A minibinder against a tail completion protein

The target was a tail completion protein, or possibly one domain of it. Its binding site was a largely helical surface near the start of the chain, joined by a later helix and the loop beyond it.

The target sequence: MNYQSIRAKLEAPLLTTYNSQIPQIPVYFDNVTAVPPDPPKEYVRVNITFGLTTEPTLDGSLDYARGALIVRCFAPKGSGPARCQQMIALAKQVIDILNSTRKTSNSTYVRVGQITGPSFQAPENFPHFVGRIDASWQASAK

The starting binder, 63 residues long: SMSEEERYKKAMLRAARIIVKAEDIDEELLKEIEKAIEEKKLKNFSALLKLLKEILDIIDEHN

The binder's first helix lay along the target from Ser5 to Ile22, while its third helix reached across to the target's Leu90, Gln93, Ile97 and Ser100. All structures and binding outcomes here were computed, and none was measured. A script chose the swaps, making each mutant from the running best.

The first mutant was His62Ser, in the binder's tail, where histidine only grazed the target's Asn106. With this swap included, the binder was predicted to track the running best closely. Serine found no lasting contact, although the binder's Asp60 now rested against the target's Tyr109. The histidine had probably contributed little, and the swap was not kept.

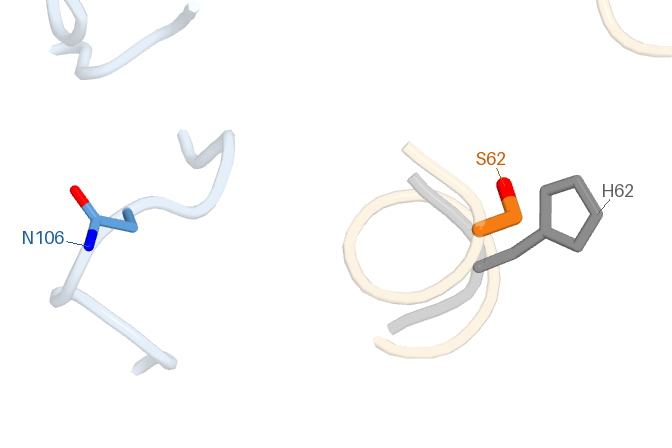
His62Ser beside the target's Asn106, with the old side chain gray, the new one orange and target residues blue. These views use one predicted model apiece and draw its polar contacts as dashes; a bond that most other predictions lack is treated as absent in the text.

Next came Ala11Asn, in the first helix. Alanine sat against the target's Thr16 and Ser20, with a backbone hydrogen bond to Thr16. Carrying this swap, the modelled complex appeared far more stable than the running best. Asparagine preserved the Thr16 contacts, leaned on the target's Asn19, and hydrogen-bonded to that residue's backbone and to Ser20. Its amide seemed to satisfy polar groups that a methyl could only cover. This mutant became the running best.

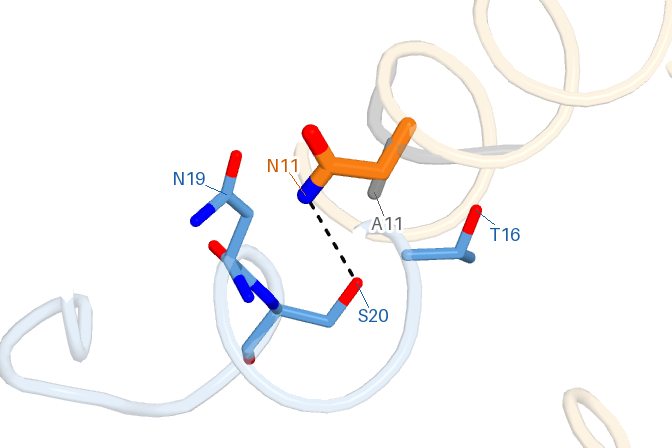
Ala11Asn with the target's Thr16, Asn19 and Ser20.

Ala22Gly changed a residue near the end of that helix, which touched the target's Gln4 and made a backbone hydrogen bond to Asn2. The swap was predicted to impair binding severely. Glycine merely brushed the target's Asn2 and Ser5. Farther away, the binder's Ala15 lost the target's Ala12, and the binder's Asp57 lost its bond to the target's Arg102. Removing the methyl probably cost both packing and helix stability.

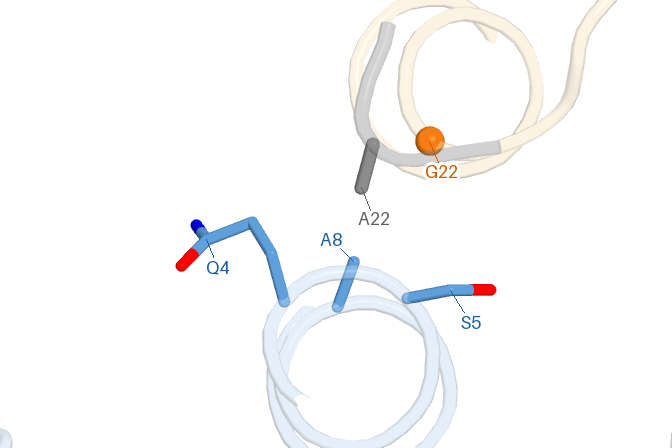
Ala22Gly with the target's Gln4, Ser5 and Ala8.

Arg14Met replaced a first-helix arginine that lay against the target's Leu15 and hydrogen-bonded to Asn19. With methionine there, the binder was expected to fall far short of the running best. No reliable placement on the target emerged, so there were no new contacts to inspect. Arginine's combination of a long carbon stem and a polar tip may have been what this spot required.

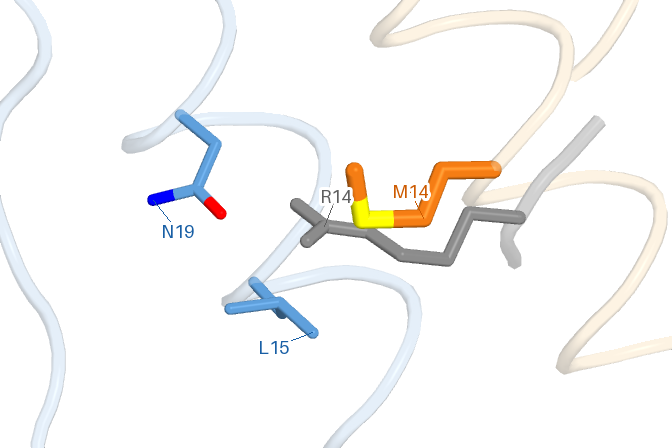
Arg14Met laid onto the earlier design's pose, with the target's Leu15 and Asn19.

In the third helix, Leu49Ser changed a leucine nestled against the target's Gln93 and Ile97. The computed complex looked much less stable than the running best. Serine hardly reached either partner, and a new contact between the binder's Phe45 and the target's Gln93 did not compensate. The side chain was probably too short to fill the space.

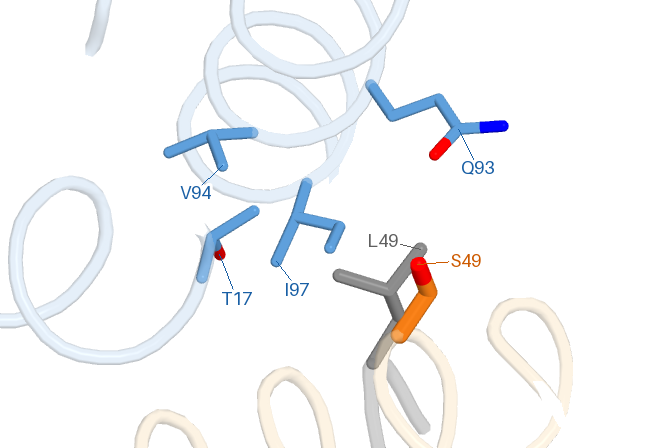
Leu49Ser with the target's Thr17, Gln93, Val94 and Ile97.

Leu49Gln replaced the same leucine, again beside the target's Gln93 and Ile97. This swap had little predicted effect on binding. Glutamine lay against Ile97 and hydrogen-bonded to Gln93. The binder's Asp57 also gained contact with the target's Thr101, while its Lys53 lost the target's Ile97. Taken with serine, this suggested that reach mattered more here than a purely hydrophobic side chain. The running best kept its leucine.

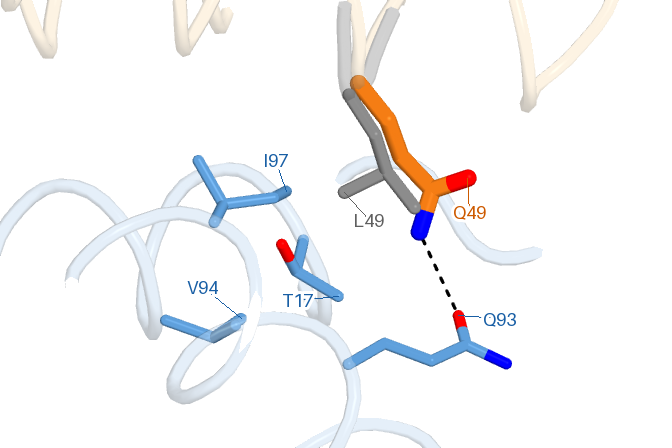
Leu49Gln with the target's Thr17, Gln93, Val94 and Ile97.

One turn along, Lys53Ala shortened a lysine that rested on the target's Ile97 and Ser100. With this swap, the binder was predicted to underperform the running best by a wide margin. Alanine held no stable contact, and the binder shifted on the target. The lysine's long carbon chain had probably served as a packing surface that helped seat the helix.

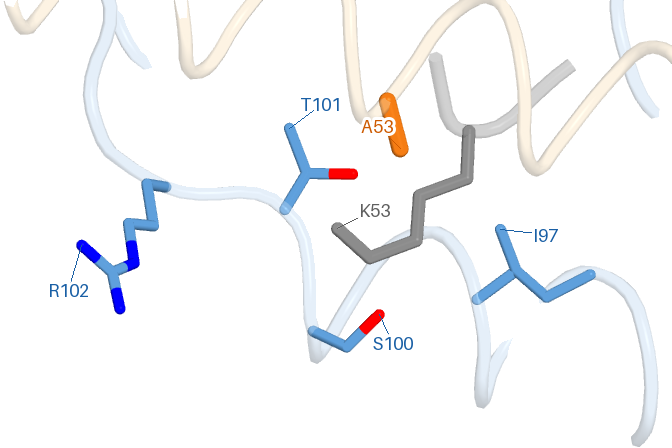
Lys53Ala with the target's Ile97, Ser100, Thr101 and Arg102.

Asp57Pro altered a third-helix residue that hydrogen-bonded to the backbone of the target's Arg102. Carrying proline, the modelled complex appeared far less stable than the running best. Its arrangement was too uncertain to interpret. Proline could not supply the aspartate's bond and tends to break helices, so either effect might have been responsible.

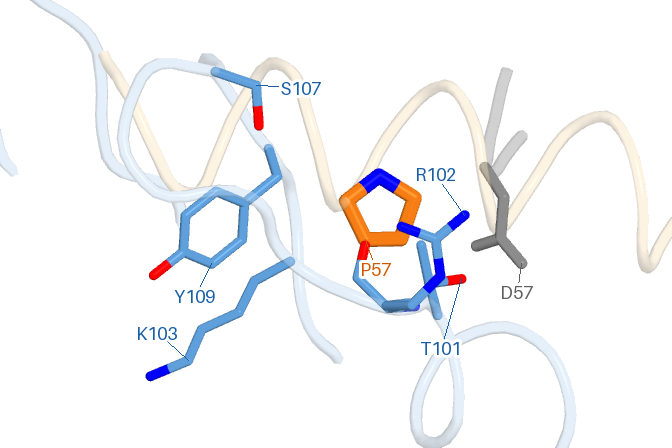
Asp57Pro laid onto the earlier design's pose, with the target's Thr101, Arg102, Lys103, Ser107 and Tyr109.

Back in the first helix, Ala15Leu enlarged a residue that sat directly against the target's Ala12. The swap was predicted to weaken binding greatly, and the binder had no convincing position on the target. The helices approached closely here, and the space probably suited a methyl group too exactly to admit leucine.

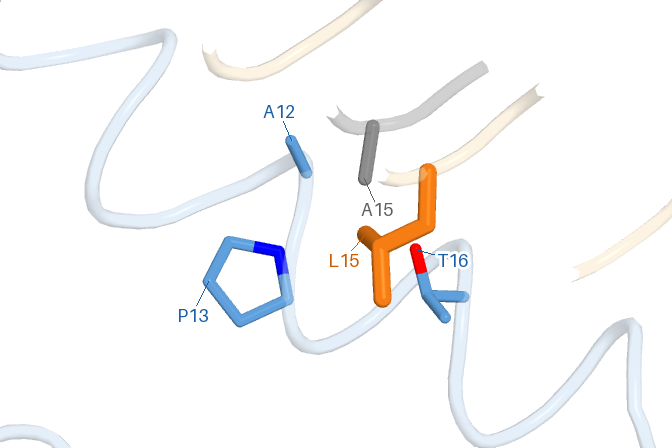
Ala15Leu laid onto the earlier design's pose, with the target's Ala12, Pro13 and Thr16.

Ile59Gln changed a third-helix residue that only just touched the target's Lys9. With glutamine included, the binder was expected to do far worse than the running best. No dependable binding arrangement was found. So faint a contact did not explain the loss, though isoleucine may have been supporting the binder's own fold.

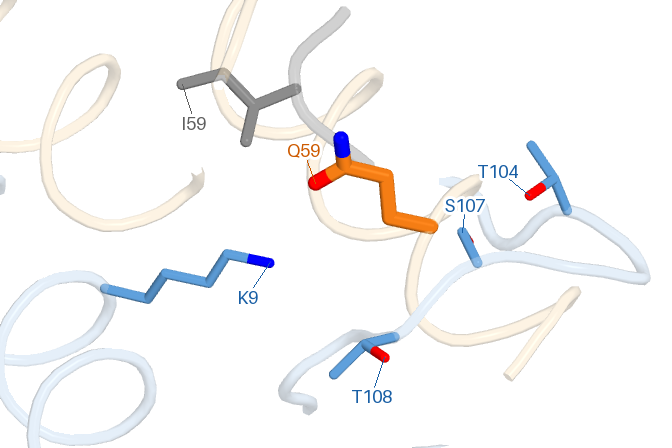
Ile59Gln laid onto the earlier design's pose, with the target's Lys9, Thr104, Ser107 and Thr108.

Ala15Gly returned to the binder's alanine facing the target's Ala12. The computed complex appeared much less stable than the running best, with the binder's placement unresolved. Glycine would have removed the packing surface and loosened the helix. Since both larger and smaller residues fared badly, alanine seemed to be a close fit.

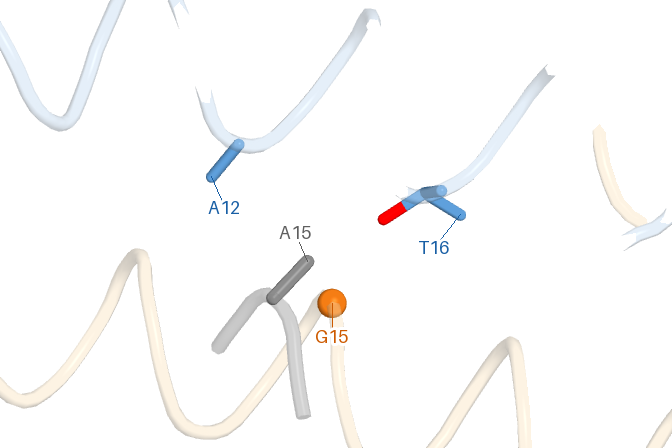
Ala15Gly laid onto the earlier design's pose, with the target's Ala12 and Thr16.

Glu23Leu replaced a glutamate at the end of the first helix, which hydrogen-bonded to the target's Ser5 and lay against Lys9, forming a salt bridge with it. The swap was predicted to impair binding. The binder adopted a different pose, with the new leucine against the target's Leu98. The charge pair had probably helped set the original orientation, and the new hydrophobic contact did not make up for it.

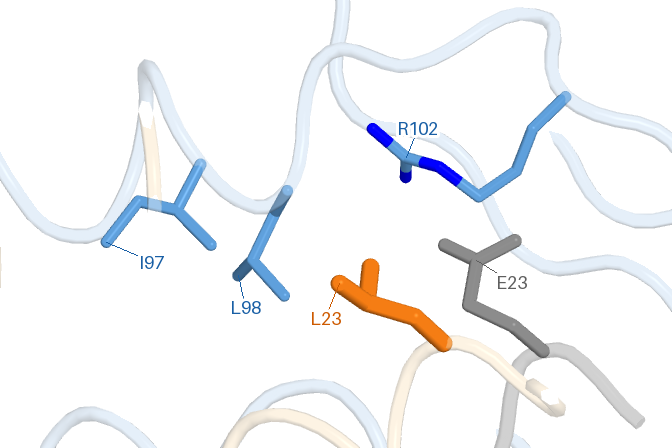
Glu23Leu with the old binder laid onto the new pose, showing the target's Ile97, Leu98 and Arg102.

Ile18Arg changed a first-helix isoleucine that covered the target's Ala8 and Ala12. With arginine in place, the binder was predicted to trail the running best by a long way, and its position on the target could not be trusted. A long, charged side chain was probably a poor match for this small nonpolar patch.

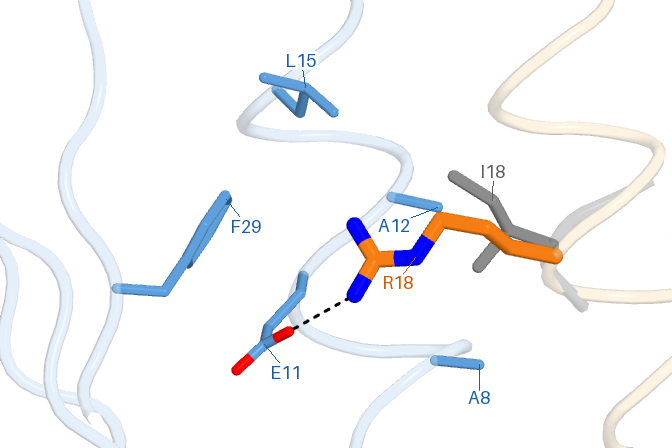
Ile18Arg with the target's Ala8, Glu11, Ala12, Leu15 and Phe29.

Near the end of the third helix came Asp60Lys. Aspartate formed a salt bridge with the target's Lys9 and a backbone hydrogen bond with Ser107. Carrying lysine, the modelled complex looked far less stable than the running best. No credible pose resulted. Bringing a longer, positive side chain up to the target's Lys9 plausibly caused repulsion and crowding.

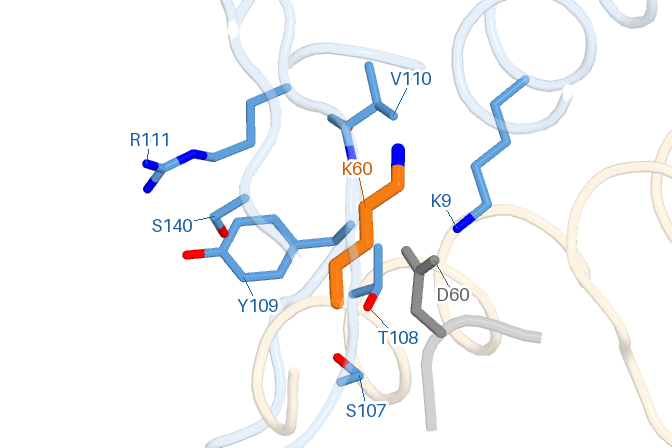
Asp60Lys laid onto the earlier design's pose, with the target's Lys9, Ser107, Thr108, Tyr109, Val110, Arg111 and Ser140.

Arg14Val revisited the binder's arginine that rested on the target's Leu15 and bonded to Asn19. The swap was predicted to harm binding substantially. Valine kept no consistent contact, the binder shifted, and its Asp57 lost the bond to the backbone of the target's Arg102. Like methionine, valine lacked a hydrogen-bonding tip, which suggested that hydrophobic contact alone was insufficient here.

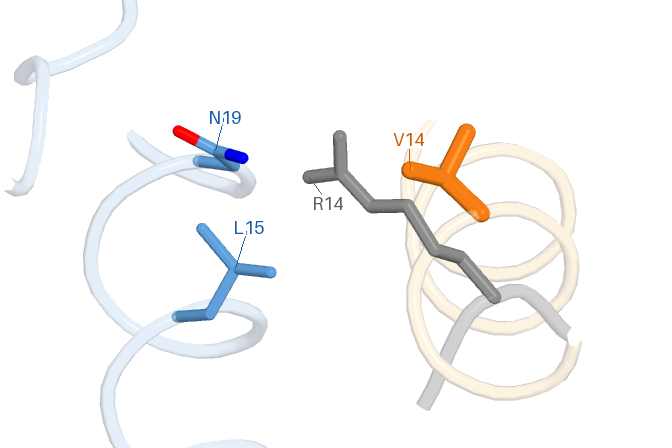
Arg14Val with the target's Leu15 and Asn19.

Asp60Asn neutralized the binder's aspartate that paired with the target's Lys9 and bonded through its backbone to Ser107. With this swap included, the binder was predicted to outbind the running best. Asparagine hydrogen-bonded to the target's Lys9, Ser107 and the backbone of Arg102, while its own backbone bonded to Thr104 and Ser107. The binder's Glu61 and His62 gained backbone bonds to the target's Asn106, and its Asp57 settled against the target's Arg102. An amide both donates and accepts hydrogen bonds, which probably secured this loop well enough to outweigh the lost salt bridge. The swap was kept.

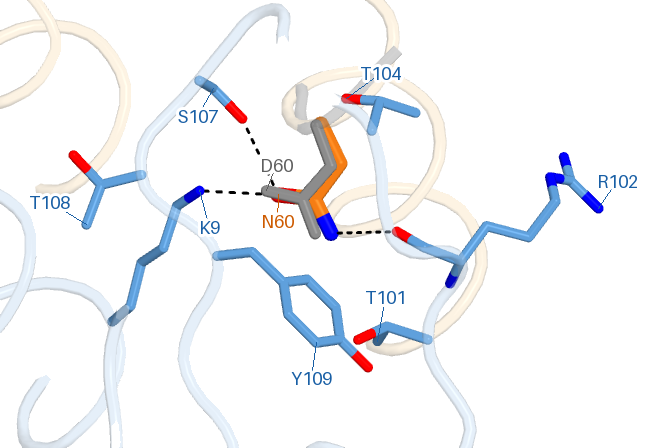
Asp60Asn with the target's Lys9, Thr101, Arg102, Thr104, Ser107, Thr108 and Tyr109.

The best design overall was therefore Ala11Asn/Asp60Asn. It had a confidently modelled interface and was predicted to bind far better than the starting binder.

The final sequence: SMSEEERYKKNMLRAARIIVKAEDIDEELLKEIEKAIEEKKLKNFSALLKLLKEILDIINEHN

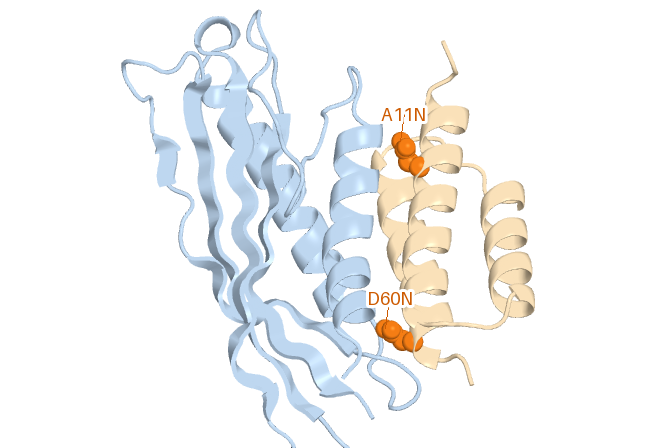
The whole final complex, with the target pale blue, the binder pale orange and the side chains that differ from the start as orange spheres.

For this target, the predictions favored a close nonpolar fit bordered by hydrogen bonds. On the binder's first helix, that meant alanine at 15 and 22 and isoleucine at 18, facing the target from Gln4 to Ala12. Asparagine at 11 and arginine at 14 served the polar patch around the target's Asn19, and glutamate at 23 paired with the target's Lys9.

On the third helix, the predictions favored side chains long enough to reach the target's Ile97: leucine or glutamine at 49, and lysine at 53. Aspartate at 57 and asparagine at 60 engaged the target's loop from Arg102 to Ser107. Isoleucine at 59 was worth keeping despite its slight contact, whereas position 62 tolerated serine.

The predictions argued against glycine or proline at the helical positions tested, extra bulk at 15, shortening at 49 or 53, and glutamine at 59. They also disfavored hydrophobic replacements at 14 and 23, and a positive charge at 18 or 60, where the binder faced the target's alanine patch and Lys9, respectively.